# Fitting an antibody to gp16, one substitution at a time

The target is gp16, a Mu-like prophage protein from Enterobacterales. Its sequence here, which may be a single domain, is: MRRNLIRLVHTGKTRLGWDDETYRDVLARQTGKRSAGDCSDTELEKMVLYMRTQGFAPSSHGRRPRVATRASGDVGQD

The binder is an antibody Fv, a pair of heavy-chain and light-chain variable domains, and it starts as: VH: QVHLQQSGAELLRPGTSVKMSCKASGYLFDWDLLGWTKQRPGHGLEWIGDIILITDKINYNEKFKGKATLTADKSSSTAYMQFSSLTSEDSAIYYCARISLLLSDDDDGDYWGQGTSVTVSS VL: DIILTQDELSNPVTSGESVSISCRSSKSLKDIDGDYYLNWFLQRPGQSPQLLIYLASNRASGVSDRFSGSGSGTDFTLEISRVKAEDVGVYYCQQDDDLPLTFGGGTKLEIK

Predicted structure:
């Protein structure tokens, strides 16, 4: 789980086109931490969920999806 | 079981275009990062680009920008890649591959289709 | 673009021996969090690539513990212990530290 969460955070960073400064600022705001290595699993999940709102969500009119319709094996996503 | 089924081999003339498909089964298609990779003998593997299926956000390798077009049809769980203005350098095997964006531990692997062989000849 | 260089193996490998495969990167693959985004794939003859190792040292689900990855900075190694016939194929390193994603040229493993 943890290693996969780290991969997802990194994938979010690269596919959103964030530079290191932006990434670090967002990570601090979402988790209170300066490095993903210092985050709990719950804090990493928060980061992934935030990244979903920034480009892992439907692009129509900038609105965020409120609920994932179905996610096999996921719990408590909203 | 995750399965990616790619469309069949193509024999095409230079200057035409091709649209190949990658159909997914056994998982939630919408929650994927789906990438495309080119393999030519003697040239190794080249990443073409990928698409975040839930948002349709696409990242292209600059080398393939304007050449490749990535799309998806979520209702049929099928991703597409179209190549335009074909040349002999486009003769290759093209793979689709997926990484799940779900938060589940079960989704740490890459899954690859079987490849689509494209041959461009005069 | 990040260039990955893989060396050829000098000799075919005897079944049951161990082998090391190297990958060198044109720049450090250490991200801001200190993780190394270097993956290893195996492509068996006539098959599509299969992920073996991610984050330099983590085995993907279902991959034998005979495979291990190591390295840091620009130098990475895949170790294969007790090589079997099923390990024959081409091994590719691949970086996903930055876009565009890039692959090494591949290292062919043959068994004598």
């Amino acid at each position: 789980m943890r290693r996969n969460l780290i991969r997802l955070v990194h994938t979010g960073k690269t596919r959103l086109g964030w530079d290191d400064e932006t990434y670090r600022d967002v990570l601090a705001r979402q988790t209170g931490k300066r490095s993903a290595g210092d985050c709990s699993d719950t804090e990493l999940e928060k980061m992934v969920l935030y990244m979903r709102t920034q480009g892992f969500a439907p692009s129509s009119h900038g609105r965020r999806p409120r609920v994932a319709t179905r996610a096999s094996g996921d719990v408590g996503q909203d | 079981q995750v399965h990616l089924q790619q469309s069949g081999a193509e024999l095409l003339r230079p200057g035409t275009s091709v649209k190949m498909s990658c159909k997914a089964s056994g998982y939630l298609f919408d929650w994927d990062l789906l990438g495309w990779t080119k393999q030519r003998p003697g040239h190794g593997l080249e990443w073409i680009g990928d698409i975040i299926l839930i948002t349709d956000k696409i990242n292209y390798n600059e080398k393939f920008k304007g050449k490749a077009t990535l799309t998806a049809d979520k209702s049929s769980s099928t991703a597409y890649m179209q190549f335009s203005s074909l040349t002999s350098e486009d003769s290759a095997i093209y793979y689709c591959a997926r990484i799940s964006l779900l938060l589940s531990d079960d989704d740490d692997g890459d899954y690859w289709g079987q490849g689509t062989s494209v041959t461009v000849s005069s | 673009d990040i260039i990955l260089t893989q060396d050829e193996l000098s000799n075919p490998v005897t079944s049951g021996e161990s082998v090391s495969i190297s990958c060198r990167s044109s720049k450090s693959l250490k991200d801001i969090d200190g993780d190394y985004y270097l993956n290893w794939f195996l492509q068996r003859p006539g098959q599509s690539p299969q992920l073996l190792i991610y984050l330099a040292s983590n085995r993907a689900s279902g991959v034998s513990d005979r495979f291990s990855g190591s390295g840091s900075g620009t130098d990475f190694t895949l170790e294969i212990s007790r090589v079997k016939a099923e390990d024959v194929g081409v091994y590719y390193c691949q970086q996903d530290d930055d876009l565009p994603l890039t692959f090494g040229g591949g290292t062919k493993l043959e068994i004598k």

The site on the target is mostly helical. It takes in a stretch from R3 to L16, a patch around D20, Y23, R24, S35 and A36, and another stretch from E45 to F56. Numbering runs sequentially along each chain and follows no antibody convention. Every structure and every effect on binding described here comes from computation, not from an experiment.

## Heavy-chain L33N

Q: Where does the heavy-chain L33N mutant stand relative to the starting design?

A: Far behind it in predicted binding. The leucine, in CDR-H1, only grazes target T11 and R15, yet with asparagine the complex cannot be modelled with confidence. Such slight contacts don't explain so large a loss. Perhaps the leucine supports the surrounding loops in a way that a polar side chain cannot.

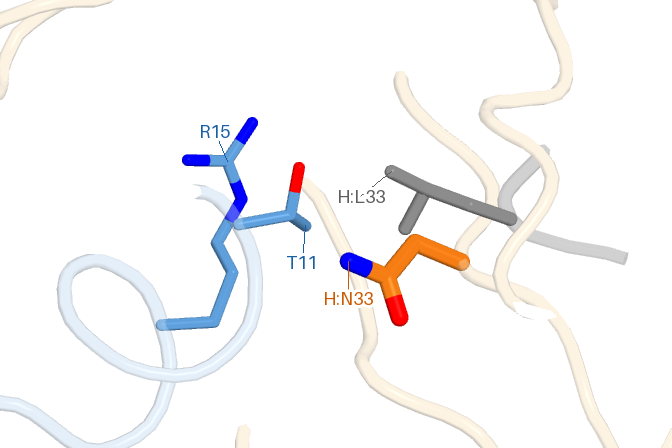
Heavy-chain L33N beside target T11 and R15, with the old side chain in gray, the new one in orange and the target's residues in blue. Throughout, dashed lines are the polar contacts of just the one model drawn; the text goes by what most predictions agree on, which may be fewer bonds.

## Heavy-chain L103P

Q: What's the predicted effect of heavy-chain L103P on binding?

A: Positive. The leucine in CDR-H3 rests against target V48 and L49, and proline keeps those contacts while also meeting target E45. Elsewhere, light-chain D31 gains a hydrogen bond to target H10, light-chain D35 forms a salt bridge with target R3, and light-chain L101 meets target R15. Proline restricts the backbone, so it may hold the loop in a shape that seats the whole Fv better. The substitution carries forward.

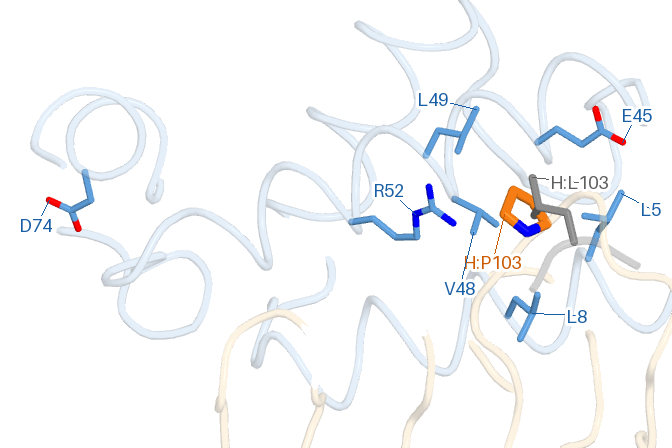
Heavy-chain L103P among target residues including E45, V48, L49 and R52.

## Light-chain D31I

Q: Judge the light-chain D31I mutant: does predicted binding drop?

A: Yes, it drops sharply from the best design so far. The aspartate in CDR-L1 lies against target H10 and hydrogen-bonds to it, whereas isoleucine finds no lasting partner. The pose shifts, bringing light-chain K30 near the like charge of target K13. Heavy-chain I52 trades target R15 for F56, heavy-chain P103 leaves target E45, and light-chain I32 leaves target D20. The polar link to the histidine probably helps keep the binder aligned.

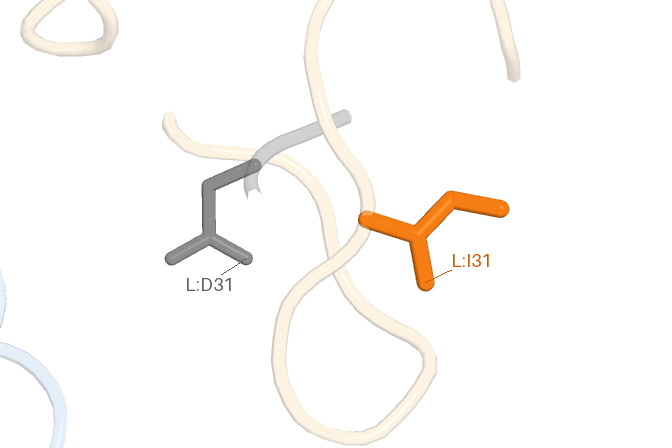
Light-chain D31I, with the old binder overlaid on the new pose.

## Light-chain I32D

Q: Would light-chain I32D disrupt binding?

A: Yes, binding is predicted to weaken. This CDR-L1 isoleucine lies across target D20, Y23 and R24, and its backbone hydrogen-bonds to that arginine. Aspartate swaps these contacts for a salt bridge with target R24, but also puts a negative charge beside target D20. Light-chain D33 loses its close fit with target Y23 as well. The salt bridge apparently cannot pay for the repulsion and the lost packing.

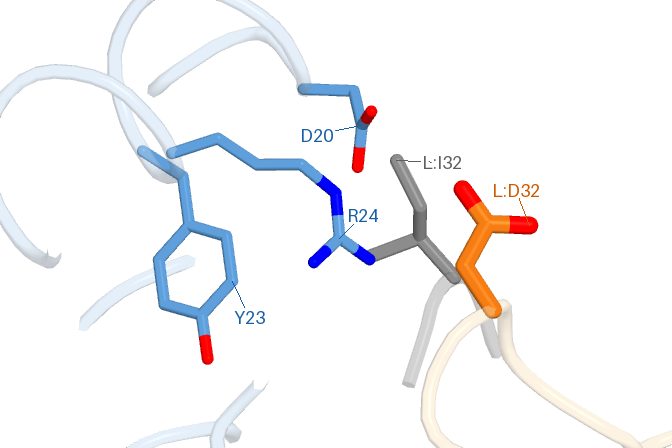
Light-chain I32D with target D20, Y23 and R24.

## Light-chain L55F

Q: If the light-chain L55F mutant were made, would it lose grip on the target?

A: Yes, its grip is expected to loosen. In the best design so far, this CDR-L2 leucine touches target R3. Phenylalanine meets target I6 and R7 instead, and the binder repositions. Heavy-chain T55 picks up target F56, but heavy-chain L33 loses target R15, heavy-chain P103 loses target E45, and the backbone of light-chain D97 lets go of target H10. Making room for the ring seems to cost contacts far from the substitution.

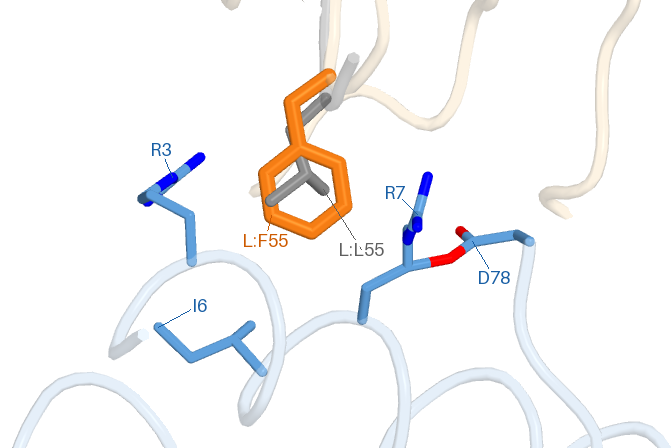
Light-chain L55F near target R3, I6 and R7.

## Heavy-chain N59P

Q: Where does heavy-chain N59P stand against the best design so far?

A: Behind it in computed binding. The asparagine in CDR-H2 sits against target R15 and hydrogen-bonds to its backbone. Proline has no side-chain amide to make that bond and only brushes the arginine. Heavy-chain D50 also loses its packing against target R15, and a new hydrogen bond from the backbone of heavy-chain D107 to target N4 appears too little to compensate.

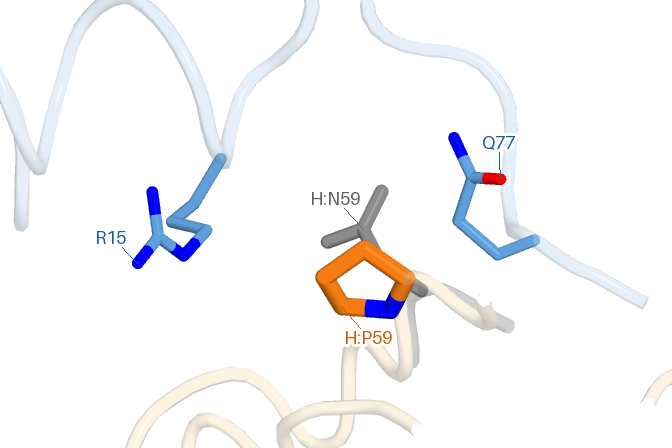
Heavy-chain N59P with target R15 and Q77.

## Heavy-chain T55I

Q: What's the modelled effect of heavy-chain T55I on binding?

A: Positive. Threonine and isoleucine both touch target G55 from CDR-H2, and the new contact appears elsewhere, between heavy-chain W31 and target L49. Isoleucine keeps threonine's branched shape but is larger and has no hydroxyl, which plausibly suits the nonpolar surface around target G55 and F56. The local contacts alone don't establish the cause. This substitution joins heavy-chain L103P in the best design so far.

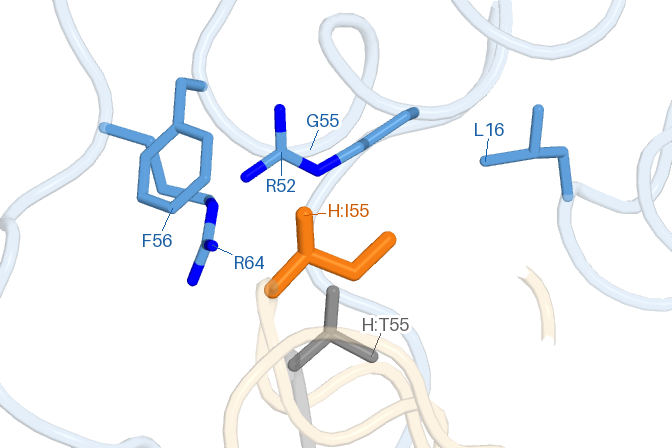
Heavy-chain T55I near target L16, R52, G55 and F56.

## Light-chain D97L

Q: Judge the light-chain D97L mutant: does binding fall?

A: No, predicted binding climbs. This CDR-L3 position hydrogen-bonds to target H10 through its backbone, so the bond survives the change of side chain. Elsewhere, light-chain L55 gains contact with target I6. Removing a charge from a run of aspartates may help the loop settle, though the direct contacts offer no explanation. The substitution is kept alongside heavy-chain L103P and T55I.

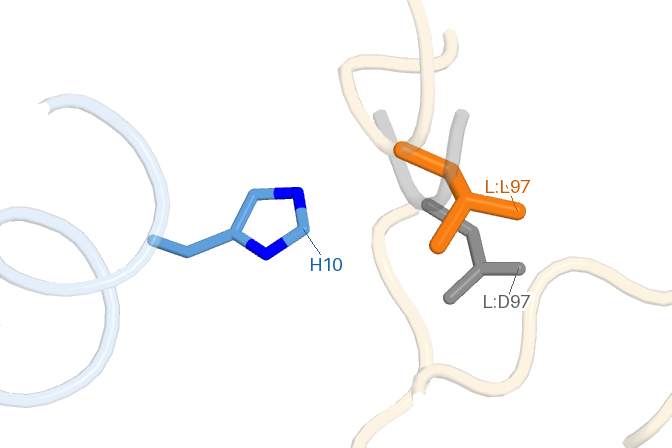
Light-chain D97L beside target H10.

## Heavy-chain D108L

Q: Would heavy-chain D108L disrupt binding?

A: Yes, modelled binding suffers. The aspartate in CDR-H3 touches target N4, while its backbone hydrogen-bonds to target R7. Leucine keeps the first contact and loses the bond, although heavy-chain K57 newly reaches target L16. A backbone bond can still depend on the side chain: here the aspartate may shape the loop or help attract the positive arginine.

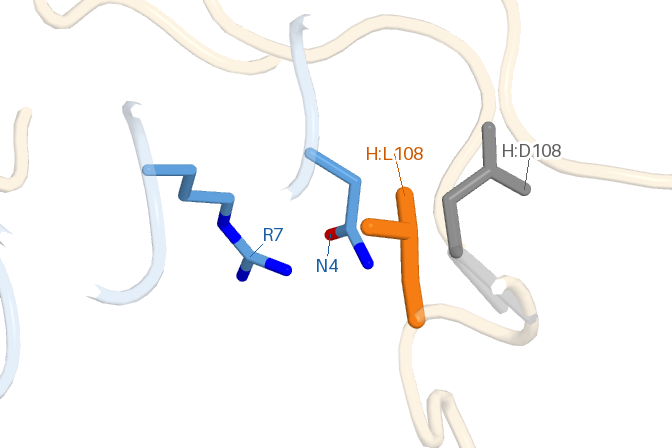
Heavy-chain D108L with target N4 and R7.

## Heavy-chain I54L

Q: Would the heavy-chain I54L mutant lose grip on the target?

A: No, its predicted grip stays about the same. Both isomers lean on target R52 and F56 from CDR-H2, and heavy-chain K57 adds a contact with target L16. This spot seems to accept a nonpolar side chain of this size with either branching pattern. With no clear gain, isoleucine stays.

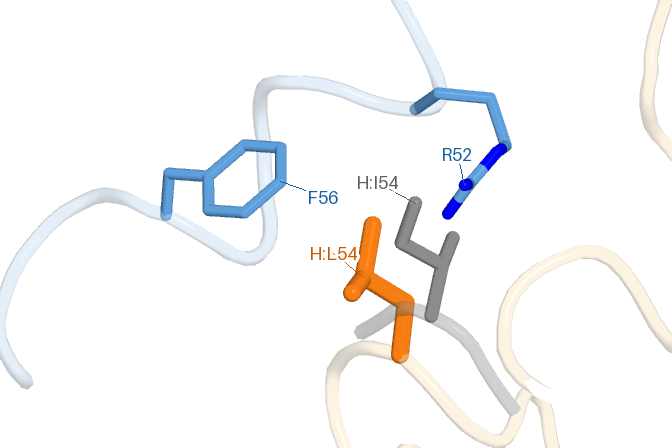
Heavy-chain I54L beside target R52 and F56.

## Light-chain Y54N

Q: How does light-chain Y54N compare with the best design so far?

A: It falls behind in predicted binding. Although it is a framework residue, the tyrosine spreads across target R3, N4 and R7, and asparagine reaches only the last of these. Light-chain L55 trades target I6 for R7 and bonds to target R3 through its own backbone. Meanwhile, target R3 loses its salt bridge with light-chain D35 and its hydrogen bond with light-chain N58. The broad ring probably helps position that arginine for its other partners.

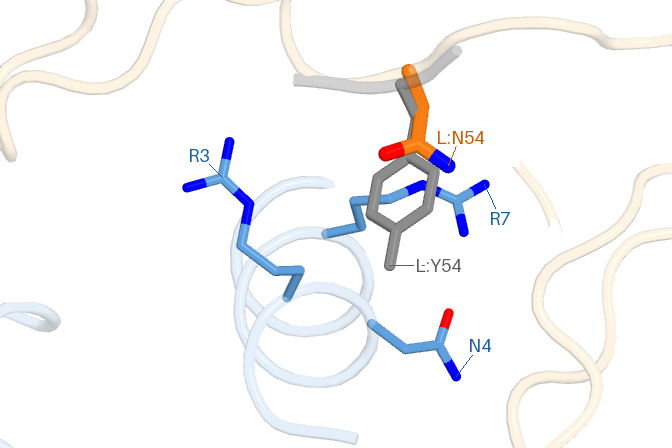
Light-chain Y54N with target R3, N4 and R7.

## Light-chain N58Q

Q: What's the computed effect of light-chain N58Q on binding?

A: Neutral. The asparagine in CDR-L2 touches target R3 and hydrogen-bonds to it. The longer glutamine keeps the contact without the bond, while light-chain Y54 gains a hydrogen bond to the backbone of target N4. Either the lost bond matters little or the new one offsets it. Asparagine is retained.

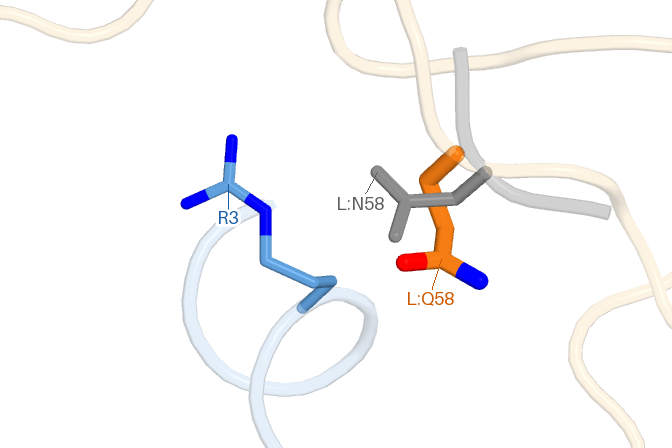
Light-chain N58Q beside target R3.

## Light-chain N58Y

Q: Judge the light-chain N58Y mutant: does binding drop?

A: Yes, it is predicted to drop. Like glutamine, tyrosine stays against target R3 and gives up the asparagine's hydrogen bond, so that loss alone cannot explain the different outcome. The ring may be too bulky here, or the difference may be that no replacement bond forms elsewhere.

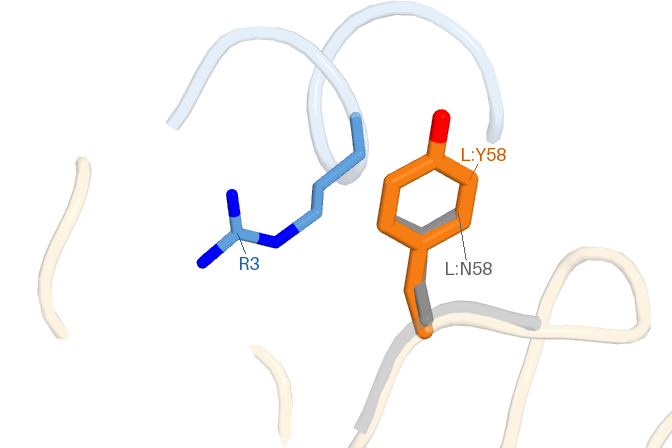
Light-chain N58Y beside target R3.

## Light-chain L101F

Q: Would light-chain L101F disrupt binding?

A: Yes, the predicted disruption is severe. In the best design so far, this CDR-L3 leucine only skims target R15. Phenylalanine makes fuller contact, but light-chain L99 comes away from target T14 and R15, and light-chain N58 loses its hydrogen bond to target R3. The larger ring seems to gain its contact by displacing a useful neighbor.

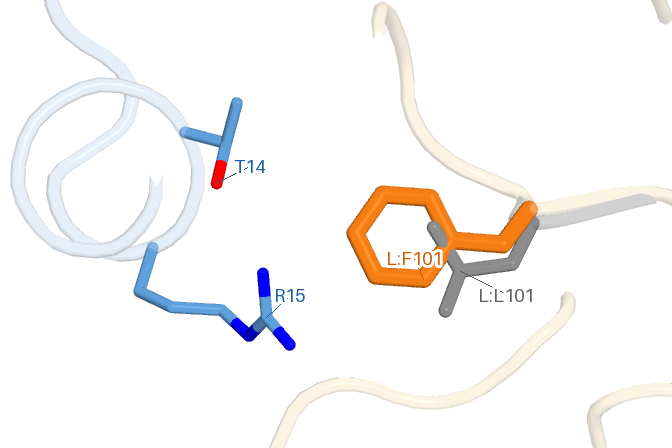
Light-chain L101F with target T14 and R15, the old binder overlaid on the new pose.

## Heavy-chain P103F

Q: If the heavy-chain P103F mutant were made, would it lose grip?

A: Yes, its modelled grip loosens. Phenylalanine keeps the proline's contacts with target E45, V48 and L49 and even adds target L5, so the contacts don't account for the decline. Proline outperforms both leucine and phenylalanine here, suggesting that compactness or backbone restraint matters more than extra nonpolar surface.

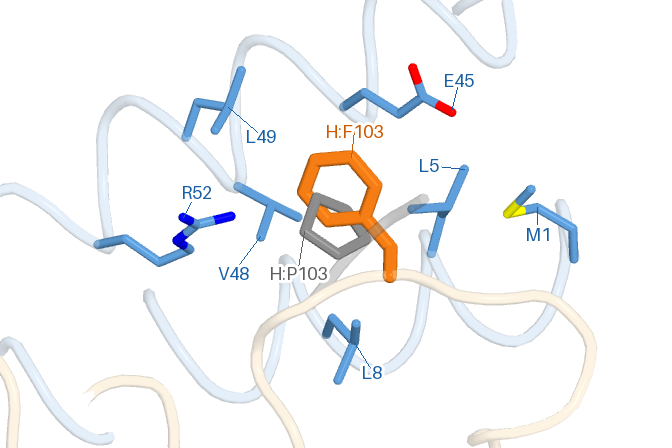
Heavy-chain P103F among target residues including L5, E45, V48 and L49.

## Light-chain I32E

Q: Where does light-chain I32E stand relative to the best design so far?

A: Behind it in expected binding. Glutamate still touches target D20 and R24 and reaches target K13 for a salt bridge, but loses the isoleucine's contact with target Y23 and its backbone bond to target R24. Light-chain D33 loses packing against target Y23 and A36, while light-chain Y54 gains a bond to the backbone of target N4. As with aspartate, a negative charge lands near target D20, and repulsion plus poorer packing probably outweighs the gains.

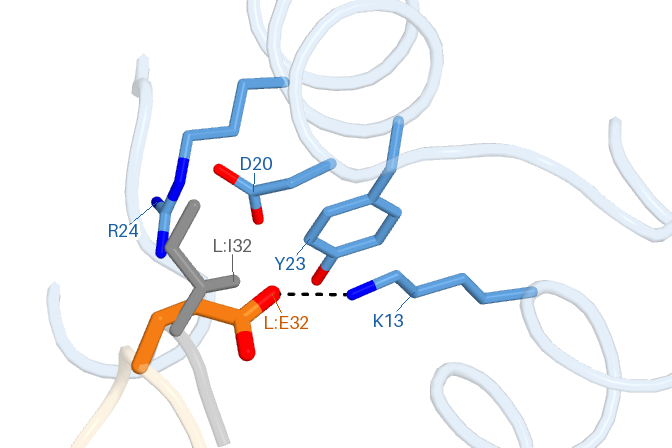
Light-chain I32E with target K13, D20, Y23 and R24.

## Light-chain I32F

Q: What's the predicted effect of light-chain I32F on binding, in brief?

A: Strongly negative. Phenylalanine touches target D20, Y23 and R24 just as isoleucine does, but its backbone no longer bonds to the arginine. Light-chain D33 loses both its packing against target Y23 and its salt bridge with target R24, though heavy-chain K57 gains target L16. Together with the acidic mutants, this suggests that being nonpolar is not enough. Every replacement disturbs light-chain D33, so isoleucine's shape may be what lets the loop sit properly.

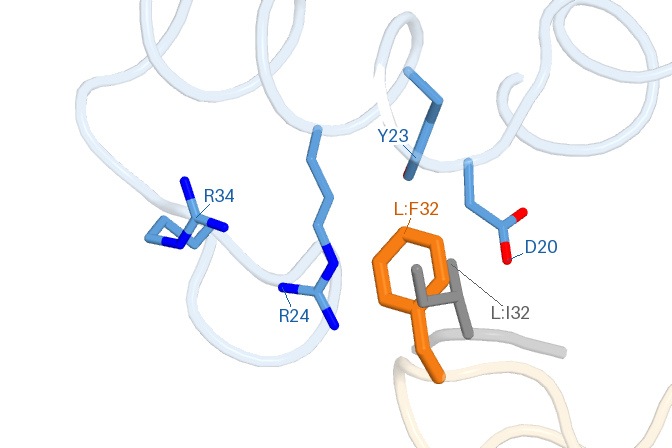
Light-chain I32F with target D20, Y23, R24 and R34.

## The resulting design

The best design overall carries heavy-chain L103P, heavy-chain T55I and light-chain D97L. Its predicted binding is far better than that of the starting design, and its interface is modelled with confidence.

Its sequence is: VH: QVHLQQSGAELLRPGTSVKMSCKASGYLFDWDLLGWTKQRPGHGLEWIGDIILIIDKINYNEKFKGKATLTADKSSSTAYMQFSSLTSEDSAIYYCARISLLPSDDDDGDYWGQGTSVTVSS VL: DIILTQDELSNPVTSGESVSISCRSSKSLKDIDGDYYLNWFLQRPGQSPQLLIYLASNRASGVSDRFSGSGSGTDFTLEISRVKAEDVGVYYCQQDLDLPLTFGGGTKLEIK

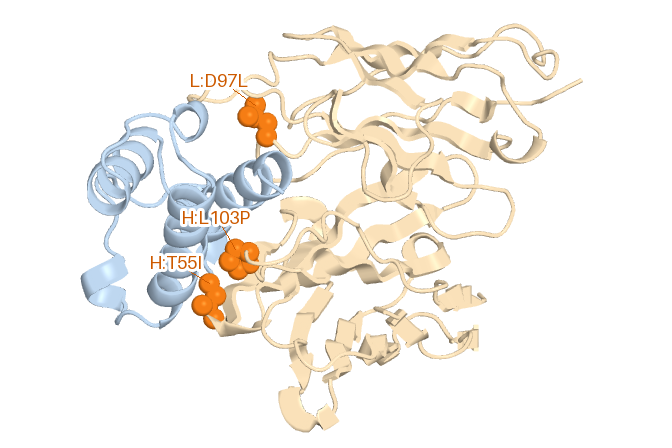
The whole final complex, with the target in pale blue, the binder in pale orange and the side chains that differ from the start as orange spheres.

## What gp16 wants from a binder

On the heavy chain, the predictions favor proline at 103 against target E45, V48 and L49, with isoleucine or leucine at 54 and isoleucine at 55 around target F56. Target R15 is held by a mixed group: nonpolar heavy-chain L33, a salt bridge from heavy-chain D50 and a hydrogen bond from heavy-chain N59. Near target N4 and R7, heavy-chain 108 does better as aspartate than as leucine.

On the light chain, they favor aspartate at 31 near target H10 and isoleucine at 32 across target D20, Y23 and R24, with light-chain D33 making polar bonds alongside. Target R3 is served by the ring of light-chain Y54, the charge of light-chain D35 and an amide side chain at light-chain 58. Light-chain 97 bonds through its backbone and does better as leucine than as aspartate.

The predictions argue against acids at light-chain 32, asparagine at heavy-chain 33 or light-chain 54, and proline at heavy-chain 59. They also disfavor new aromatic rings at light-chain 32, 55, 58 and 101 and at heavy-chain 103. On this surface, they tend to reward modestly sized side chains that leave their neighbors' contacts intact.